# Substitutions in a minibinder against a winged helix-turn-helix regulator

The target was a winged helix-turn-helix transcriptional regulator from an Acidobacteriota bacterium.

Target sequence: MRQHRLDELFKAVSDPTRLRLLNLLRLGSICVCELHAVLRISQPTASRHLAALRHAGLVEDCRSGNRIIYSLVASGTPQIEGLFELLDKCCPQDEVMREDLVRLKEAVRNGTCRLDPYPPGREYPDLENASLAEGTL

Starting binder: MSFEEYAIKFLEQMIKMAEKSKNPEEMLKAIRSLMHMLLGNAPELLKEVDKIIDKAEKKVKEKKQ

Computed backbone of the complex, before any changes:
């Protein structure tokens, strides 16, 4: 795990696009190629934001063939876990964030996006609900 | 941009989301809890954070009535 500093955390999350990326990643692991399409931003833009989130210790990436798959960090500091819990409470209430989730769910349903739910027992209790929500569509 | 400025910018983004939410009072309470956990070693910044959240809570209560 990267060590975390609060100034890097606040810098990373003080950008609306980065909050939208975190919101999508609450539901599970997603390739950058699909994240950018859901948010309707260019892939280079999405990659730059995801790199900033990774540098801040909020997301991690994994290569799967030619794809780079991003996820929220599995075991964050209490500060990171508190942030993710707050986002889970607030993001579904926001109109833009809801629209992003609708597009994500539609893309998953029609096969244009692969969402890999987080395993049970991750340290993000609301992410467990997000994993189960995939099964309730 | 300074640490304090980033923290306030984040707070303002979260308050904007909370004010549009179904349960804005509950969301503002959660935001306050998080900011206090994050800024425990920055009491002067927490005073400003509390003033901002207090203002938002007042605004929400006046609209509800």
């Amino acid at each position: 795990m990267r060590q975390h500093r609060l100034d890097e955390l606040f810098k990373a999350v003080s950008d609306p696009t980065r909050l939208r990326l975190l919101n999508l990643l609450r539901l599970g692991s997603i390739c950058v190629c699909e994240l950018h399409a859901v948010l309707r931003i260019s892939q280079p833009t999405a990659s730059r934001h995801l790199a900033a989130l990774r540098h801040a210790g909020l997301v991690e990436d994994c290569r799967s063939g030619n794809r780079i798959i991003y996820s929220l960090v599995a075991s964050g500091t209490p500060q990171i876990e508190g942030l993710f819990e707050l986002l889970d409470k607030c993001c579904p209430q926001d109109e833009v964030m809801r629209e992003d989730l609708v597009r994500l769910k539609e893309a998953v349903r029609n096969g244009t996006c692969r969402l890999d739910p987080y395993p049970p027992g991750r340290e993000y209790p609301d992410l467990e609900n997000a994993s189960l929500a995939e099964g309730t569509l | 941009m300074s640490f304090e400025e980033y923290a306030i910018k984040f707070l303002e983004q979260m308050i904007k989301m909370a004010e549009k939410s179904k349960n804005p009072e509950e969301m503002l309470k959660a935001i306050r809890s998080l900011m206090h956990m994050l800024l425990g070693n920055a009491p002067e910044l927490l005073k400003e954070v509390d003033k901002i959240i207090d203002k938002a809570e007042k605004k929400v209560k006046e609209k509800k009535q």

All structures and binding changes below were computed from predicted interfaces, and none was measured.

## Step 1. A30→K

Our model estimated that A30→K left binding about the same. In the binder's second helix, alanine had only grazed target L86 and K89. Lysine lay against K89, where like charges may have offset the added contact. The starting design remained the reference.

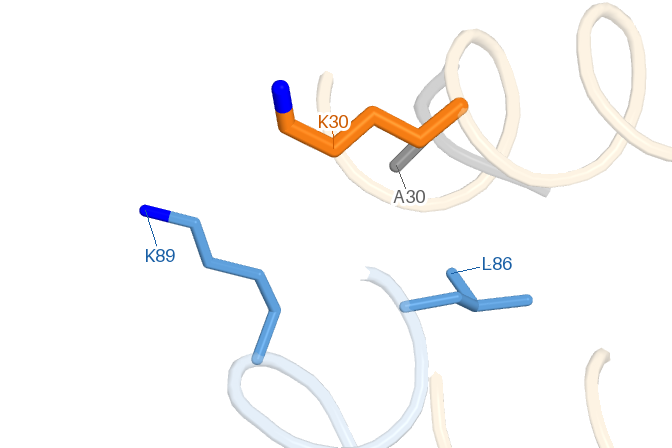
A30→K beside target L86 and K89, with the old side chain gray, the new one orange and target residues blue. Only one of the repeated predictions is pictured each time, with dashes for its possible hydrogen bonds; a bond that most other predictions lack is treated as absent in the text.

## Step 2. F10→Y

Introduced into the binder, F10→Y compromised predicted affinity. The first-helix phenylalanine had nestled against target F10, V13 and L83, whereas the variant could not be placed reliably. This greasy patch probably offered tyrosine's hydroxyl neither room nor a partner.

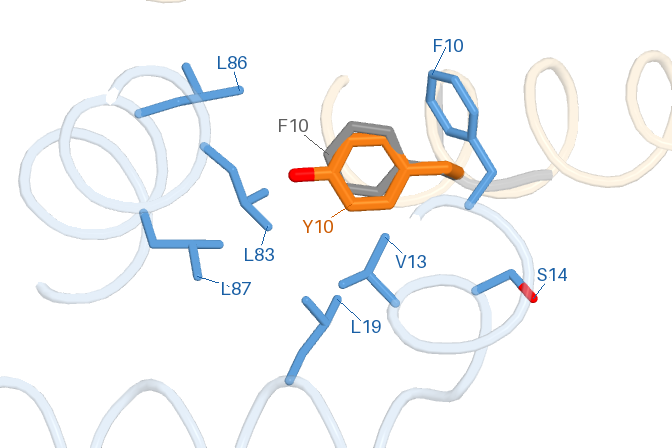
F10→Y, overlaid on the earlier design's pose, near target F10, V13 and L83.

## Step 3. I31→L

The modeled interaction of the I31→L variant lost strength against the reference. Isoleucine in the second helix had rested on target L86, and with leucine the binding mode was uncertain. Both are similarly hydrophobic, so the position of the branch may have mattered.

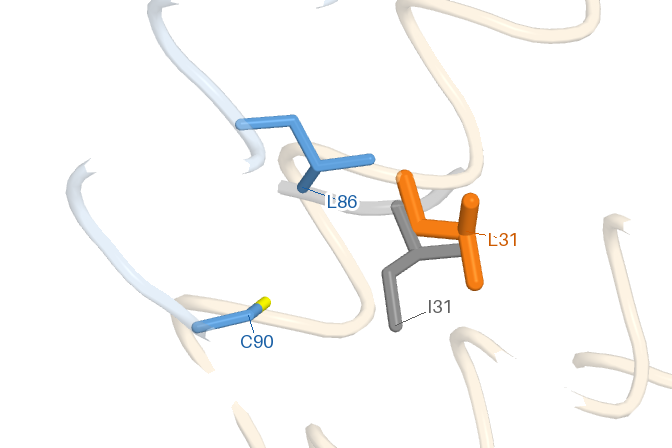
I31→L near target L86 and C90.

## Step 4. M27→F

M27→F was predicted to leave the binder about as able to bind. The second-helix ring kept methionine's contacts with target K89 and C90 and added Q93. Elsewhere, binder M37 reached target P78, while binder Q13 and M14 lost target L19 and L87, respectively. These shifts may have cancelled, and the substitution was not kept.

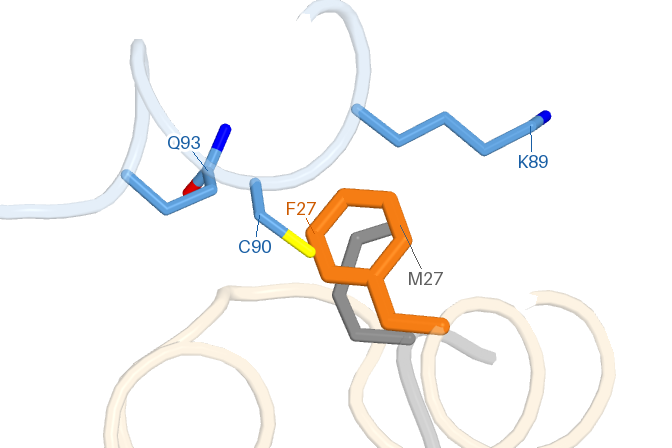
M27→F with target K89, C90 and Q93.

## Step 5. F3→R

When modeled, F3→R appeared to impair binding. Near the start of the first helix, phenylalanine had covered target L6, D7 and F10; the arginine variant had no dependable placement. Although D7 offered an opposite charge, the two nonpolar neighbors probably favored a hydrophobic side chain.

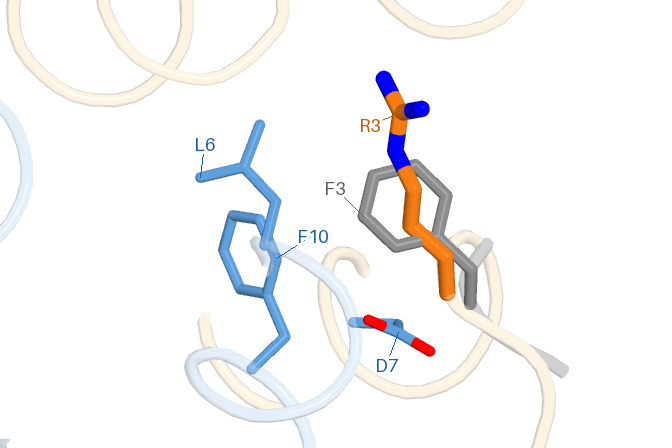
F3→R, overlaid on the earlier design's pose, near target L6, D7 and F10.

## Step 6. F10→P

Grafting F10→P onto the reference loosened its predicted grip, and no trustworthy arrangement emerged. Proline removed the ring that had met target F10, V13 and L83. Lacking a backbone amide hydrogen, it may also have disrupted the first helix.

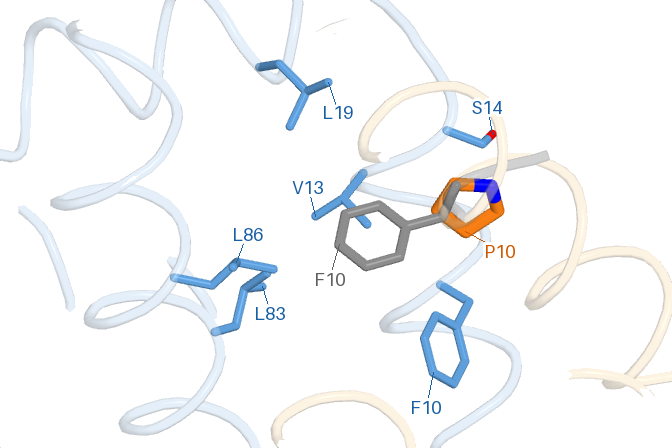
F10→P near target F10, V13 and L83.

## Step 7. F3→M

Our model estimated that F3→M greatly boosted binding. Methionine retained target D7 and F10 but lost L6, and binder M27 lost target K89. These contacts did not explain the gain, though a flexible hydrophobic chain may have fitted more easily than a rigid ring. This variant became the reference.

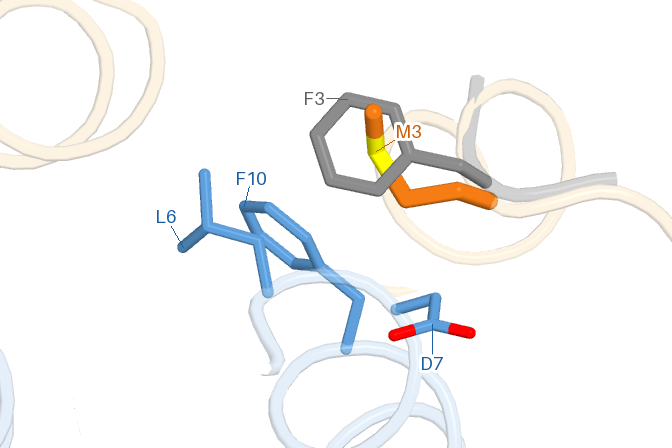
F3→M with target L6, D7 and F10.

## Step 8. Y6→D + M37→F

Together, Y6→D + M37→F severely compromised predicted affinity. Aspartate in the first helix still touched target F10 and K11, as tyrosine had. Phenylalanine in the second helix kept methionine's contact with target Q79 and added P78, while binder F10 lost target S14. Trading an aromatic ring for a charge beside target F10 was plausibly costly, but neither substitution was tested alone.

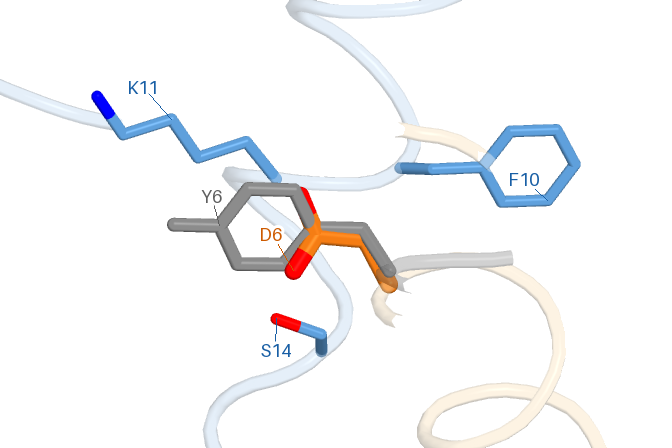
Y6→D with target F10, K11 and S14.

## Step 9. M35→L + L39→Q

The modeled interaction of the M35→L + L39→Q variant lost much of the reference's strength, and its position on the target was unresolved. M35 in the second helix and L39 in the following loop had both leaned on target F10. Altered shape at 35, added polarity at 39, or both may have spoiled the nonpolar cover around that ring.

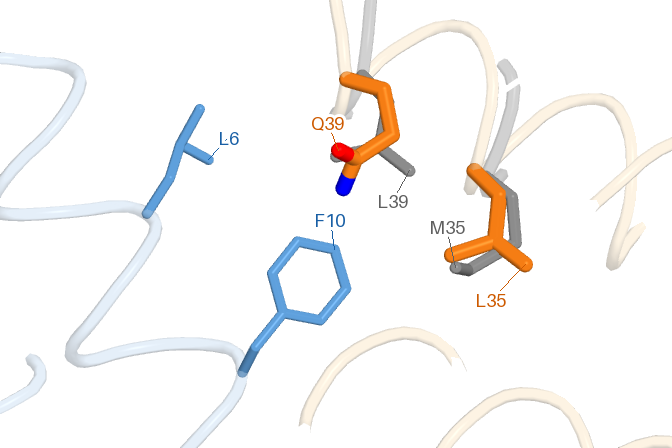
M35→L + L39→Q near target L6 and F10.

## Step 10. F10→W

F10→W was predicted to leave the binder far less able to bind. Phenylalanine had contacted target F10, V13, S14 and L83, but the tryptophan variant could not be docked with confidence. Taken with tyrosine and proline, this suggested a site closely matched to phenylalanine's size and nonpolar character.

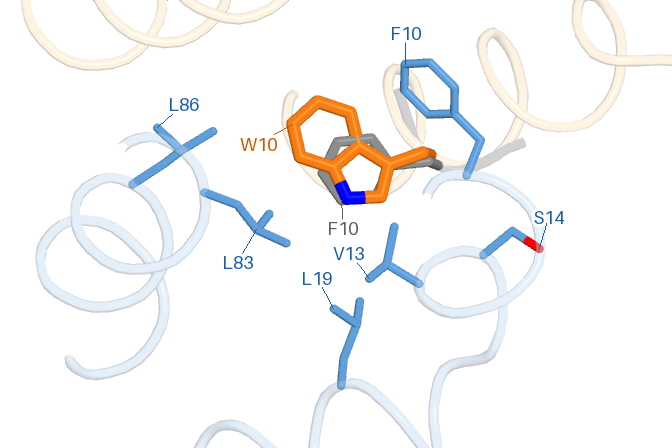
F10→W near target F10, V13, S14 and L83.

## Step 11. E26→L

In the model, E26→L appeared to impair binding. The second-helix glutamate had only brushed target K89, and leucine made no persistent target contact. The substitution may have removed a useful long-range attraction to the lysine while exposing a hydrophobic group.

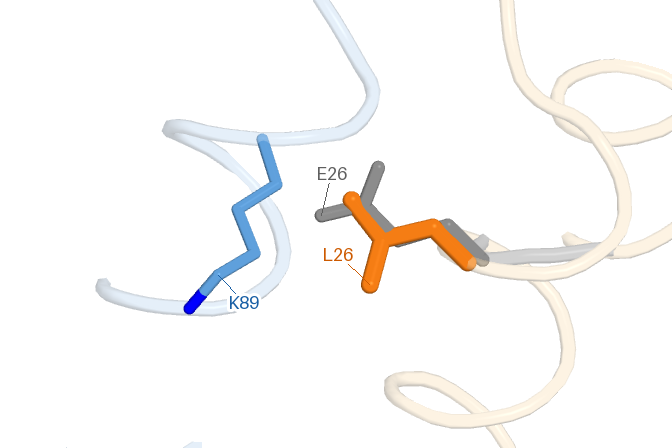
E26→L near target K89.

## Step 12. K9→T + A30→S

Grafting K9→T + A30→S onto the reference greatly improved its predicted grip. Threonine in the first helix touched target S14, as lysine had. Serine replaced alanine's glancing contacts with target L86 and K89 by a hydrogen bond to K89. That bond offered a plausible explanation, although this step could not separate the substitutions. Both were carried into the new reference.

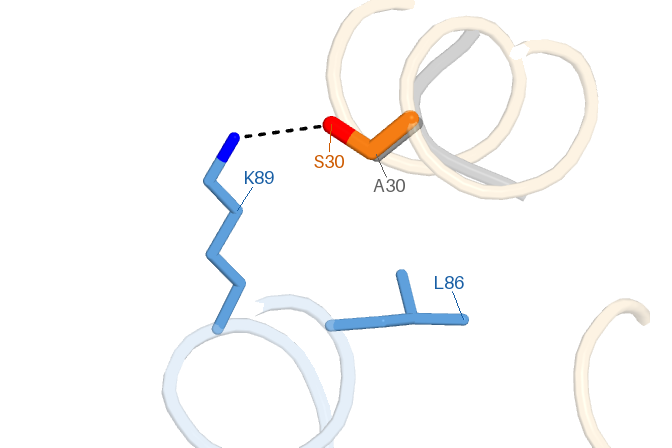
A30→S with target L86 and K89.

## Step 13. M37→L

Our model estimated that M37→L made little difference to binding. Leucine lay against target Q79 just as methionine had, suggesting that either medium-sized hydrophobic chain served here. The reference kept methionine.

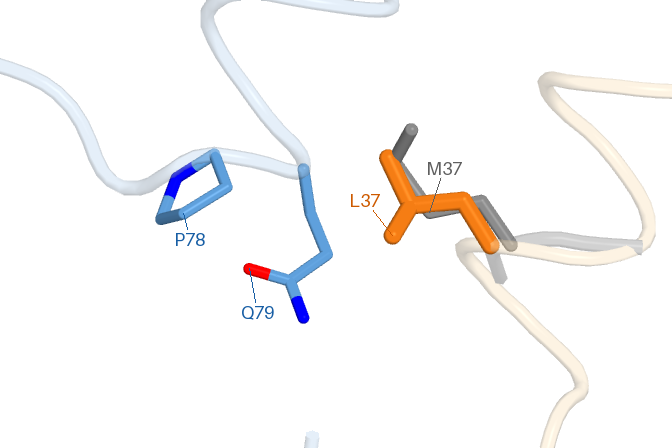
M37→L with target P78 and Q79.

## Step 14. L38→R

Introduced into the binder, L38→R sharply compromised predicted affinity and left the complex poorly defined. At the end of the second helix, leucine had fitted among target L6, L9, F10 and Q79. Arginine probably forced a long, charged group into this mostly hydrophobic site.

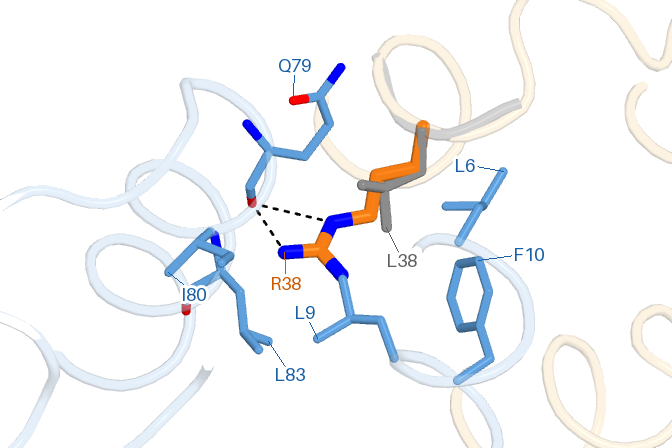
L38→R near target L6, L9, F10 and Q79.

## Step 15. L34→R + L38→V

The modeled interaction of the L34→R + L38→V variant roughly kept the strength of the reference. In the second helix, arginine retained target L86, gave up G82 and L83, and formed a salt bridge with E85. Valine retained target F10 but exchanged L6, L9 and Q79 for G82 and L83.

Elsewhere, binder F10 gained target L19, L86 and L87. Binder M14 lost target L86, binder M37 lost target Q79, and the bond from binder S30 to target K89 disappeared. The interface seemed to have rearranged without net benefit, and the reference stood.

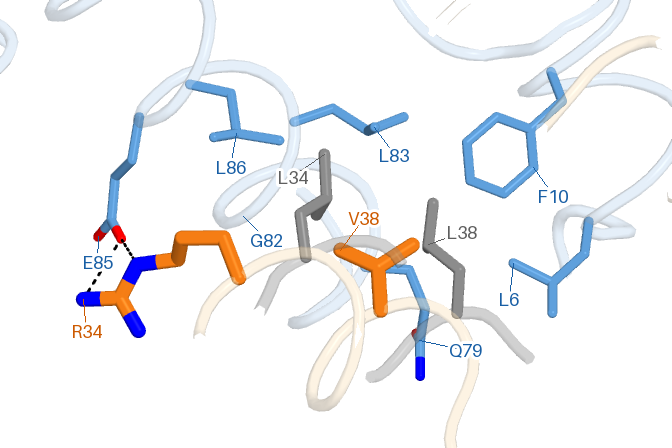
L34→R + L38→V with target F10, G82, L83, E85 and L86.

## Step 16. S30→A

S30→A was predicted to leave the binder far less able to bind. Alanine lost the hydrogen bond to target K89 and only skimmed L86 and K89. Because binder T9 remained, this reversal isolated serine as important to the gain in step 12. With lysine no better than alanine earlier, a short hydrogen-bonding group appeared to suit this position.

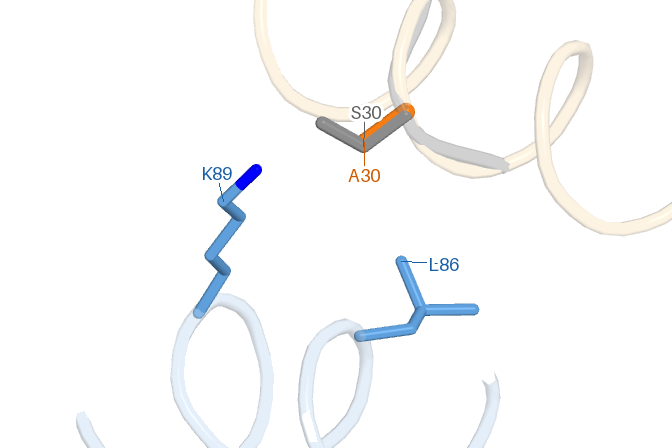
S30→A with target L86 and K89.

## Step 17. M27→L

When modeled, M27→L appeared to enhance binding. In the reference, methionine had touched target C90 and Q93; leucine touched K89 and C90 instead. Its compact, branched shape may have fitted the lysine's aliphatic stem well, since the bulkier phenylalanine had reached the same residues without benefit in an earlier background. This variant became the reference.

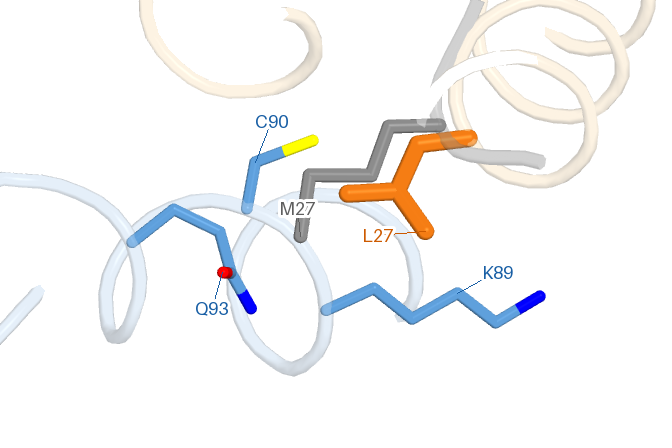
M27→L with target K89, C90 and Q93.

## Step 18. M17→F + L39→K

Grafting M17→F + L39→K onto the reference loosened its predicted grip. Phenylalanine in the first helix kept methionine's contacts with target C90, D94 and M97 and added C91. Lysine in the loop lost leucine's contact with target F10 and scarcely reached L6. Uncovering that ring was a plausible cause, consistent with step 9, but position 39 was never changed alone.

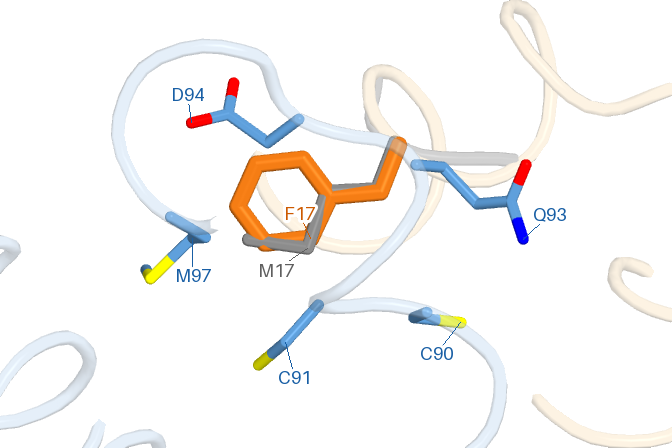
M17→F with target C90, C91, D94 and M97.

## The final design

The best design came from step 17 and carried F3→M + K9→T + M27→L + A30→S. It was predicted to bind far better than the starting design, with a confidently modeled interface.

Final binder: MSMEEYAITFLEQMIKMAEKSKNPEELLKSIRSLMHMLLGNAPELLKEVDKIIDKAEKKVKEKKQ

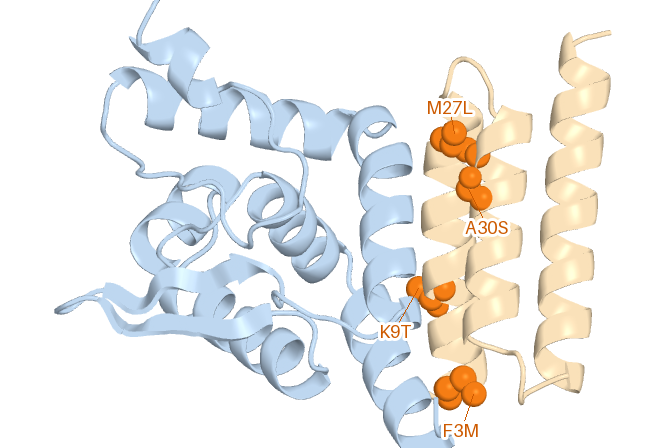
The final complex, with the target pale blue, the binder pale orange and side chains that differ from the start as orange spheres.

## What this target wants from a binder

The predictions favored hydrophobic cover for the target's helical surface around F10, L83 and L86. Binder M3, Y6, A7, F10, M35, L38 and L39 surrounded target F10, while binder M14, I31 and L34 met target L86. Shape appeared to matter as well as hydrophobicity: the model preferred phenylalanine at binder position 10, methionine at 3, isoleucine at 31 and leucine at 27. Position 37 accepted methionine or leucine.

Around this core, the predictions favored serine at binder position 30, hydrogen-bonded to target K89, with binder E26 retained nearby. In the final model, binder Q13 also bonded to the backbone of target S14, and binder K20 formed a salt bridge with target D94, though neither position was varied.

The predictions argued against tyrosine, tryptophan or proline at binder position 10, arginine at 3 or 38, and leucine at 26 or 31. Charged or polar residues at 6 and 39 also looked unfavorable, but appeared only in paired substitutions. Arginine at 34 was tolerated alongside valine at 38, where it reached target E85. Overall, the model favored closely fitted nonpolar side chains in the core and polar groups where the target offered an accessible partner.